# An antibody at the tyrosine loop of an Xre-like antitoxin domain

Let's begin with a tyrosine. It sits in a short loop between two helices, with hydrophobic side chains close by and charged and polar ones around them. This was our site, and the target was an antitoxin Xre-like helix-turn-helix domain-containing protein from Gammaproteobacteria.

Target sequence: MQNKTVTADMLIEVRDAIGYNNQQMADLLGISEKTWLNRISATGTAARISPLEYQFLLLLADRHPNYIIKSR

The starting antibody Fv: VH: EVQLVESGGGLVQPGGSLRLSCAASEFDRRVPGSSWVRQAPGKGLEWVSVIRKLGKIDYADSVKGRFTISRDSSKNTLYLQMNSLRAEDTAVYYCARSGGSIGLAYWGQGTLVTVSS VL: DIQMTQPPSPLFASVGDRVTITCRASQSILEYLAWYQQKPGKAPKLLIYKASTLQSGVPSRFSGSGSETEFTLTISSLQPDDFATYYCQQRNHDPWTFGQGTKVEIK

Folding the sequences together gives this model.
Amino acid sequence: MQNKTVTADMLIEVRDAIGYNNQQMADLLGISEKTWLNRISATGTAARISPLEYQFLLLLADRHPNYIIKSR
Amino acid sequence: EVQLVESGGGLVQPGGSLRLSCAASEFDRRVPGSSWVRQAPGKGLEWVSVIRKLGKIDYADSVKGRFTISRDSSKNTLYLQMNSLRAEDTAVYYCARSGGSIGLAYWGQGTLVTVSS
Amino acid sequence: DIQMTQPPSPLFASVGDRVTITCRASQSILEYLAWYQQKPGKAPKLLIYKASTLQSGVPSRFSGSGSETEFTLTISSLQPDDFATYYCQQRNHDPWTFGQGTKVEIK
Repeated sequence: MQNKTVTADMLIEVRDAIGYNNQQMADLLGISEKTWLNRISATGTAARISPLEYQFLLLLADRHPNYIIKSR
Repeated sequence: EVQLVESGGGLVQPGGSLRLSCAASEFDRRVPGSSWVRQAPGKGLEWVSVIRKLGKIDYADSVKGRFTISRDSSKNTLYLQMNSLRAEDTAVYYCARSGGSIGLAYWGQGTLVTVSS
Repeated sequence: DIQMTQPPSPLFASVGDRVTITCRASQSILEYLAWYQQKPGKAPKLLIYKASTLQSGVPSRFSGSGSETEFTLTISSLQPDDFATYYCQQRNHDPWTFGQGTKVEIK
């Protein structure tokens, strides 16, 4: 797994690819909507999504370069 | 460009049922969400239902409990099962897809549902 | 439900006019506002999403602005092809409600 800083723009892009609004993203991640909004309003250096969380979001969006997941 | 074609509209009596279909010209597992939007004759647009990429379904209150959205993941087809139809459900029904962001970028041409005795 | 309010129809204008259509939300929807154009007998066409982002293929004379509760669609120089009905839609909270529409008609 590459060490790459996750930016607010990357999170907005993956949210849109999943098709969720901000409250739904917060529910998905188990955080408050305020916390989610803080993460997507921050500069690239202030974004607080772990690489693992971002990799999971890429899988859900069907944007992961190496793996897919399937719904039941 | 993806093309969406609705079918299954027609004349039905109050209390009756119809099933609408929306065929897509291309399979694309990356589509963020697929929606039904309706428009009563001479009236504005009303969102009806969505099924999102991850399977989350939402309905407008006016149809909740009566309409069921579904999809066939192996055949680019979206469905709307409409039960207990009422006169106020009379409308052109469009299927529509998100274009990545929150907007509905792709629309079919609609299918007319008329609920009349 | 979030109510979306647009100016009453019709809005009369001439070719070449700068046309402004407002959309007001009954509570904050942040920037999650889309604009659609619809002509009689046709499906709606997406113009603007996320309040200000122009959809691919839409002429640059269309622009959007606003956030929270007050939003504006602007047509900088109205063309004959622009006589249509315009809808706003919020997509921040379920249900995703539309405004009632504003029809732009020739003066």

I'll mark antibody residues and swaps as HC or LC, for heavy and light chain, numbered sequentially along each chain. Residues without a prefix belong to the target. Every structure and binding effect here was computed, and only experiments could confirm them.

Our tyrosine was Tyr20, and in the starting model CDR-H2 lay against it. CDR-H1 reached Asp62, while the light chain met Arg15, Asp16, Asn21 and Asn22. Each mutant was built on the best design so far, which I'll call the baseline, and compared with it.

## CDR-L3 and Glu33

We started with LC H93R, in CDR-L3, and computed binding went up. The histidine had no lasting partner, whereas the arginine formed a salt bridge with Glu33. A long, positively charged side chain is well suited to reaching a carboxylate.

The interface also shifted elsewhere. HC Arg30 gained a salt bridge with Asp62 and LC Asp94 a hydrogen bond to Gln24, while HC Arg29 lost its hydrogen bond to the Ile69 backbone. The benefit may therefore have been spread more widely. This mutant became the baseline.

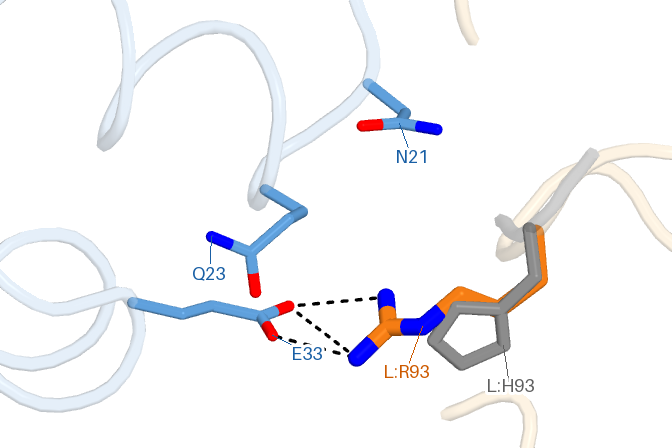
LC H93R with Asn21, Gln23 and Glu33, showing the old side chain in gray, the new one in orange and target residues in blue. Throughout, dashed lines are the polar contacts of just the one model drawn; some don't hold up in repeat predictions, and the text doesn't count them.

## The heavy chain around the tyrosine loop

HC D58Y, in CDR-H2, was predicted to be severely damaging. The aspartate had only grazed Gln24, and the tyrosine found no regular partner. Farther away, the salt bridge from HC Arg30 to Asp62 disappeared, and LC Lys50 was no longer near Arg15. Perhaps the bulky ring or the lost charge shifted the antibody's seating. We kept the aspartate.

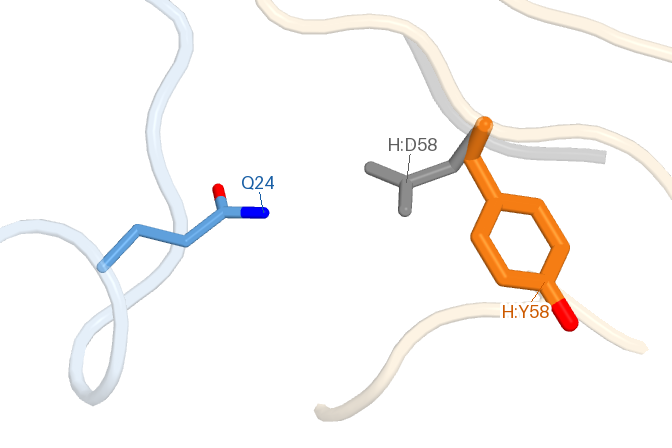
HC D58Y beside the target's Gln24.

For HC G100P, in CDR-H3, the predicted effect was negative. The glycine had brushed Asp16, Gly19 and Tyr20, and the proline kept none of this. Proline restricts the backbone and lacks an amide hydrogen, so it may have denied the loop the shape it needed.

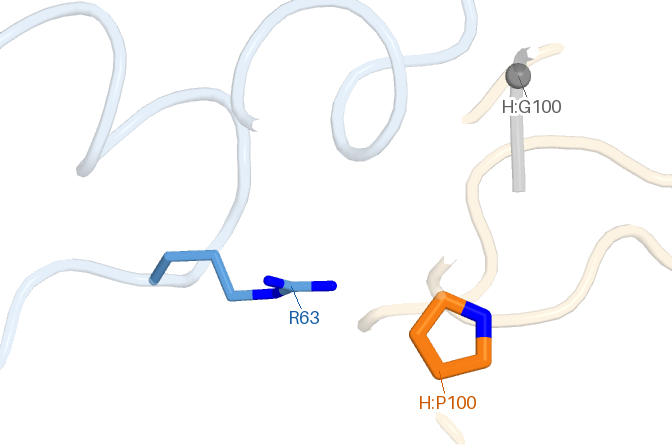
HC G100P with Arg63, the old binder superimposed on the new pose.

Back in CDR-H2, HC R52K raised computed binding. In the baseline, the arginine hydrogen-bonded to the Gly19 backbone and rested against Tyr20. Lysine did both, and also nestled against Gly19 and hydrogen-bonded to Gln24. With the charge unchanged, the likely explanation was fit: a compact amino group may have suited this spot better than a broad guanidinium. The swap joined the baseline.

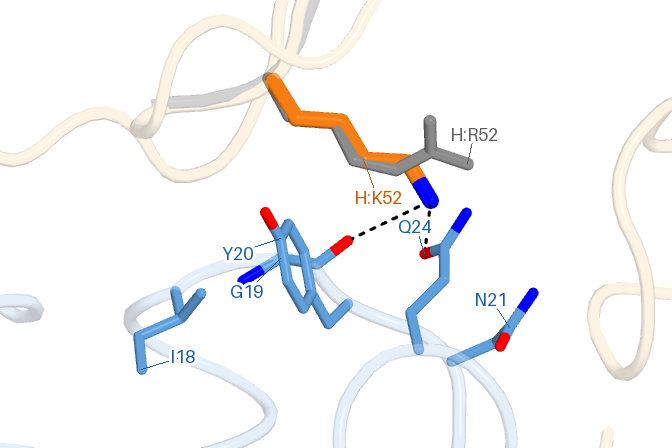
HC R52K among Ile18, Gly19, Tyr20, Asn21 and Gln24.

## The polar residues from Arg15 to Gln24

LC Y32P, in CDR-L1, was predicted to be tolerated, with no clear change. The tyrosine had hydrogen-bonded to Arg15 and Asn22 and leaned on Arg15. Proline did none of that, but the neighboring LC Glu31 picked up a salt bridge with Arg15, which may have covered the loss. With nothing gained, the baseline stood.

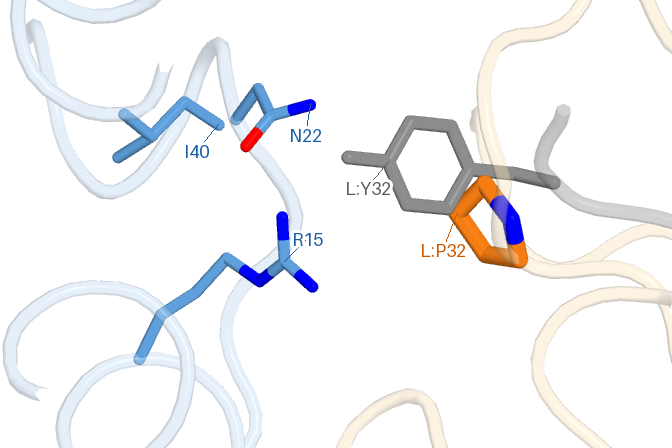
LC Y32P with Arg15, Asn22 and Ile40.

Computed binding hardly moved with HC K56L, in CDR-H2. Lysine and leucine both lay against Tyr20 and Gln24. That suggested the lysine was contributing through its hydrocarbon stem, a job leucine could do without a charge. The lysine stayed.

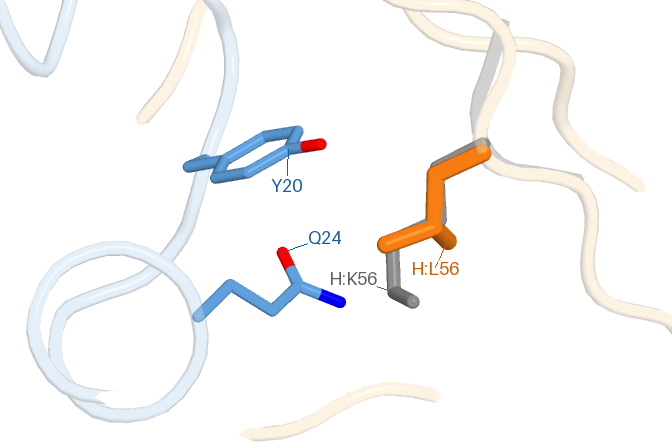
HC K56L next to Tyr20 and Gln24.

With LC D94G, in CDR-L3, computed binding fell sharply. The aspartate had been hydrogen-bonded to Gln24, and the mutant gave no reliable model of the complex. Glycine removes the carboxylate and loosens the backbone, and either could have mattered.

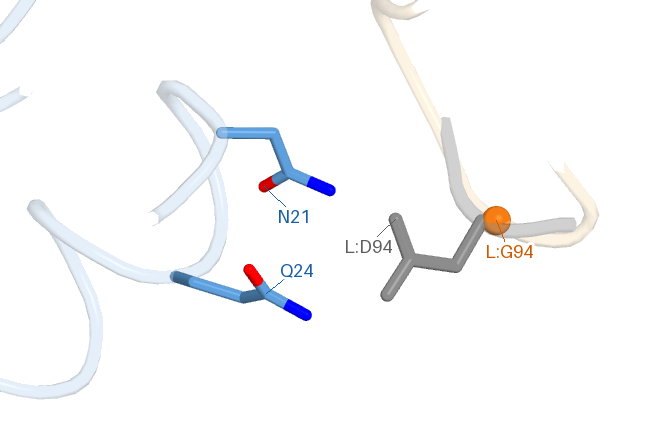
LC D94G with Asn21 and Gln24, the mutant overlaid on the earlier design's pose.

The predicted effect of HC S101A, in CDR-H3, was neutral. The serine had no consistent contact in this baseline, and the alanine just skimmed Asp16. The hydroxyl seemed dispensable here, but removing it earned nothing, so the swap was not kept.

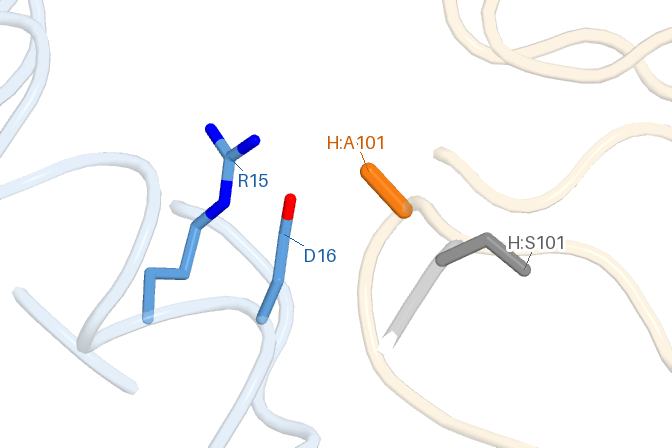
HC S101A near Arg15 and Asp16, the old binder superimposed on the new pose.

LC Y32R had a strongly negative predicted effect. In place of the tyrosine's bonds to Arg15 and Asn22, we got a complex that could not be placed with confidence. Proline had given up those bonds at no apparent cost, so their loss was an unlikely explanation. More plausibly, a long positive side chain was unwelcome beside Arg15, which already had LC Lys50 nearby.

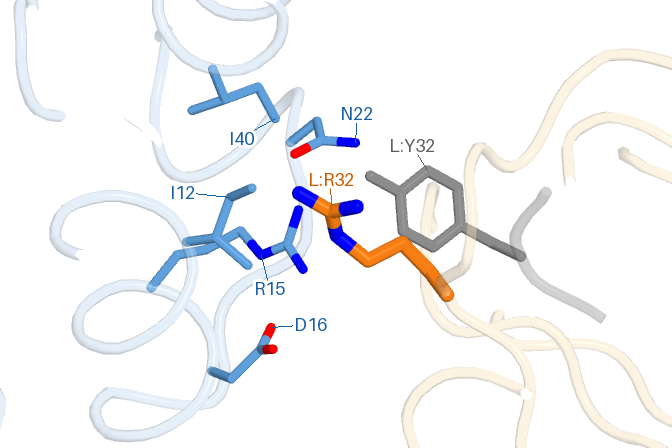
LC Y32R with Ile12, Arg15, Asp16, Asn22 and Ile40.

HC I102K, in CDR-H3, left computed binding about level. The isoleucine had rested on Asp16. You might expect a lysine to pair with that acid, but it made only a glancing contact, while the backbone of HC Ser101 gained a hydrogen bond to Asp16. These changes may have offset each other, and the isoleucine remained.

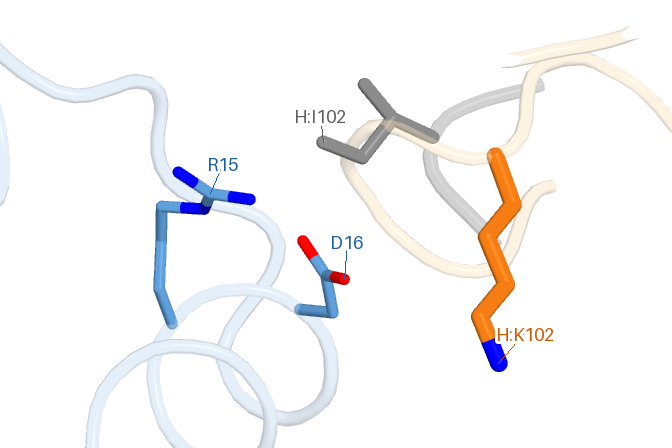
HC I102K near Arg15 and Asp16.

## The Asn21 side and the hydrophobic patch

Computed binding dropped steeply for LC N92F, in CDR-L3. The asparagine had been in light contact with Asn21 and Asn22, and with phenylalanine no dependable binding arrangement emerged. Such faint contacts hardly explained the drop. A large nonpolar ring may have been a poor fit for these polar surroundings, or may have distorted the loop.

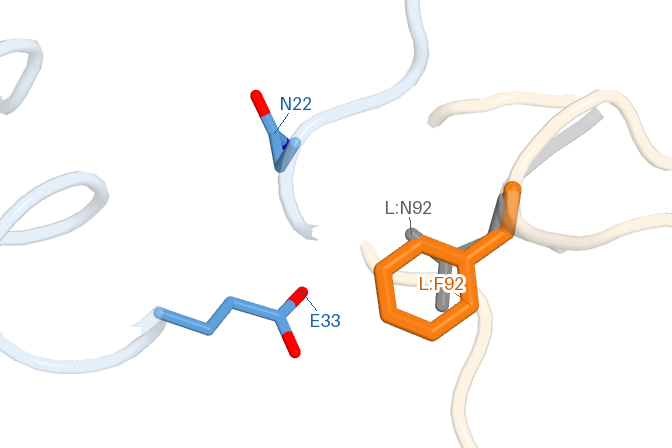
LC N92F with Asn22 and Glu33, the mutant overlaid on the earlier design's pose.

HC L54H, in CDR-H2, was predicted to be highly damaging. The leucine had nestled against Ile18, Tyr20 and Leu60, a hydrophobic patch well matched to its branched hydrocarbon. With histidine, the position of the antibody became uncertain. A flat, polar ring probably fitted the patch poorly and would have been costly to bury.

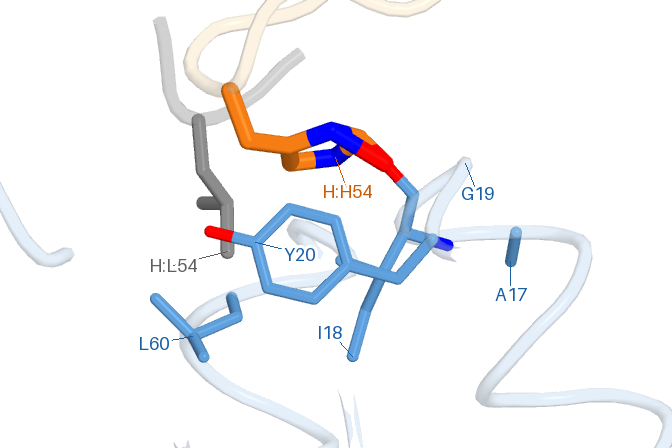
HC L54H with Ala17, Ile18, Gly19, Tyr20 and Leu60.

The predicted effect of LC D94L was strongly negative. Leucine is close to aspartate in shape but cannot make the side-chain hydrogen bond to Gln24, and no trustworthy complex formed in the model. Taken with the glycine mutant, this suggested that filling the space was not enough and that the carboxylate mattered.

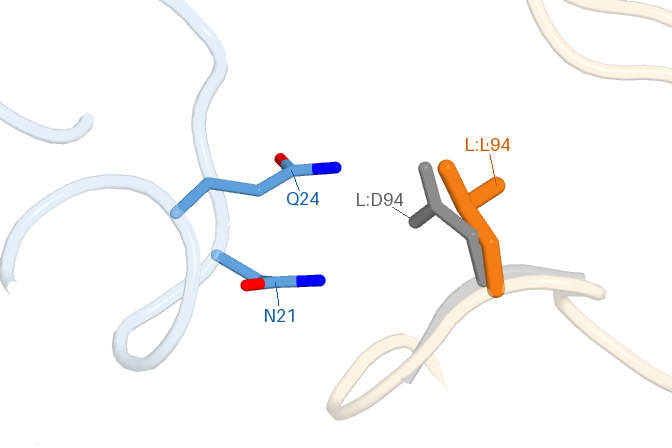
LC D94L with Asn21 and Gln24, the mutant overlaid on the earlier design's pose.

## CDR-H3 and the light-chain loops

HC I102T was predicted to be tolerated, with binding essentially unchanged. The smaller threonine only brushed Asp16, where the isoleucine had sat more closely. Since lysine had also been neutral, that contact probably contributed little. The baseline stayed as it was.

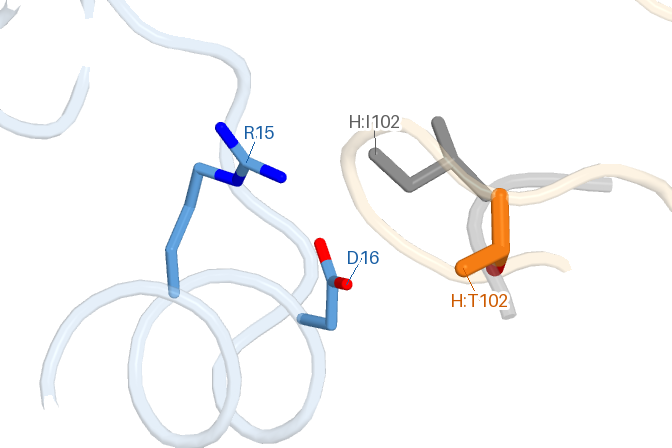
HC I102T near Arg15 and Asp16.

LC D94Y sent computed binding far down. Tyrosine can form hydrogen bonds, yet it offered no convincing model to replace the one with aspartate bonded to Gln24. With glycine, leucine and tyrosine all faring alike, the simplest inference was that this position needed a short, acidic hydrogen-bond acceptor.

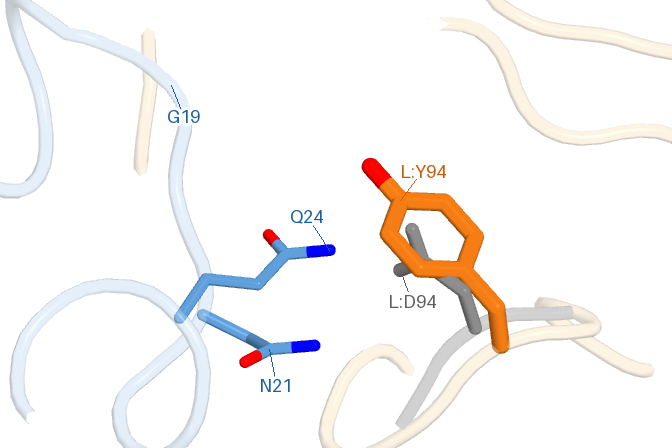
LC D94Y with Gly19, Asn21 and Gln24, the mutant overlaid on the earlier design's pose.

LC W96Q, in CDR-L3, was predicted to be advantageous. Neither the tryptophan nor the glutamine made regular contact with the target, so the contacts did not explain the gain. This part of the loop usually lies near the heavy chain, and a smaller residue might have helped the loops settle, but that is speculation. The mutant became the baseline.

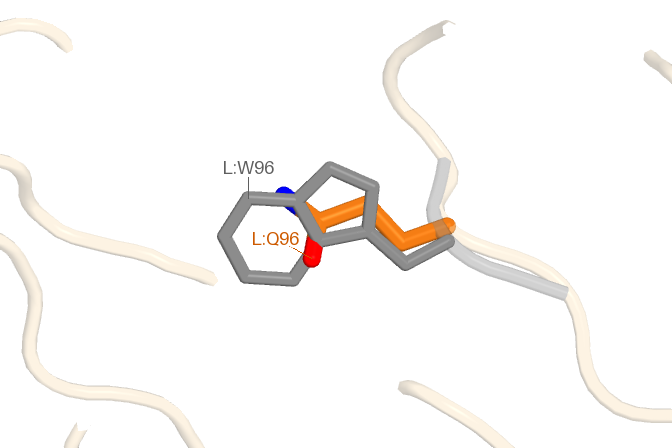
LC W96Q, with no target residue close enough to be drawn.

With LC Y32D, computed binding held roughly steady. The tyrosine's contacts with Arg15 and its hydrogen bond to Asn22 gave way to a slight touch on Asn22, and the aspartate formed no salt bridge. With proline and aspartate both tolerated, the trouble with arginine looked more like a matter of its charge or length. We kept the tyrosine.

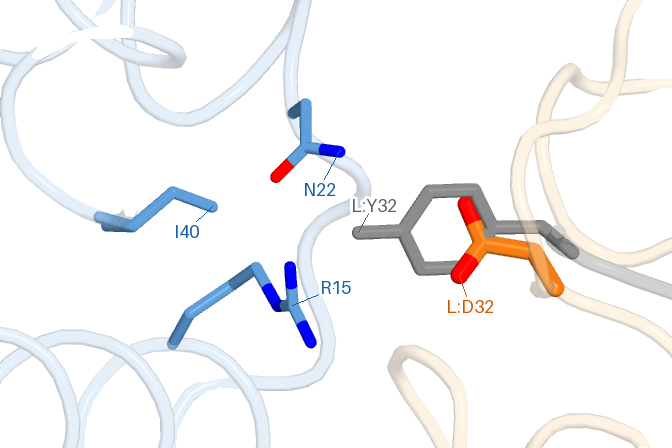
LC Y32D with Arg15, Asn22 and Ile40.

## The whole interface

The best design combined LC H93R + HC R52K + LC W96Q. Its predicted binding was far better than that of the starting antibody, and its interface was modelled with confidence.

Final sequences: VH: EVQLVESGGGLVQPGGSLRLSCAASEFDRRVPGSSWVRQAPGKGLEWVSVIKKLGKIDYADSVKGRFTISRDSSKNTLYLQMNSLRAEDTAVYYCARSGGSIGLAYWGQGTLVTVSS VL: DIQMTQPPSPLFASVGDRVTITCRASQSILEYLAWYQQKPGKAPKLLIYKASTLQSGVPSRFSGSGSETEFTLTISSLQPDDFATYYCQQRNRDPQTFGQGTKVEIK

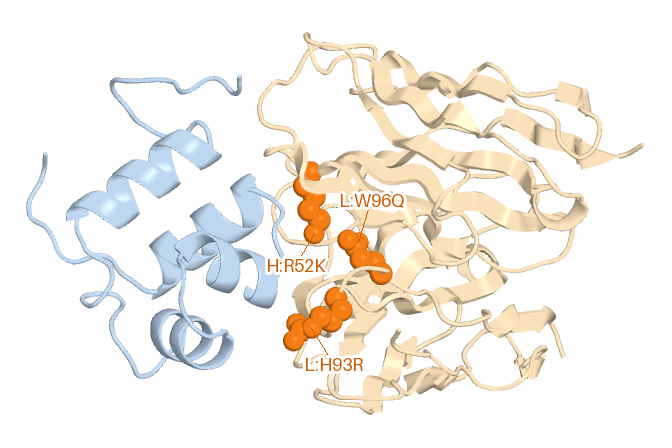
The final complex, with the target in pale blue, the antibody in pale orange and the side chains that differ from the start as orange spheres.

So what did this target want? Around Tyr20, the predictions favored an aliphatic side chain, HC Leu54, on the patch shared with Ile18 and Leu60, and a lysine at HC position 52 to bond with the Gly19 backbone and Gln24. From CDR-L3 they favored the acidic LC Asp94 facing Gln24 and the basic LC Arg93 reaching Glu33, with glutamine preferred to tryptophan at LC position 96.

The final model also held salt bridges from HC Arg29 and HC Arg30 to Asp62, and from LC Lys50 to Asp16, though no swap tested them directly. HC positions 56, 101 and 102 accepted the alternatives tried, and LC position 32 could do without its tyrosine.

The predictions argued against an arginine at LC position 32 beside Arg15, a polar ring on the hydrophobic patch, proline in place of HC Gly100, and losing the carboxylate of LC Asp94. They also disfavored bulky aromatics in place of HC Asp58 and LC Asn92, small polar residues that hardly touched the target and still seemed to matter.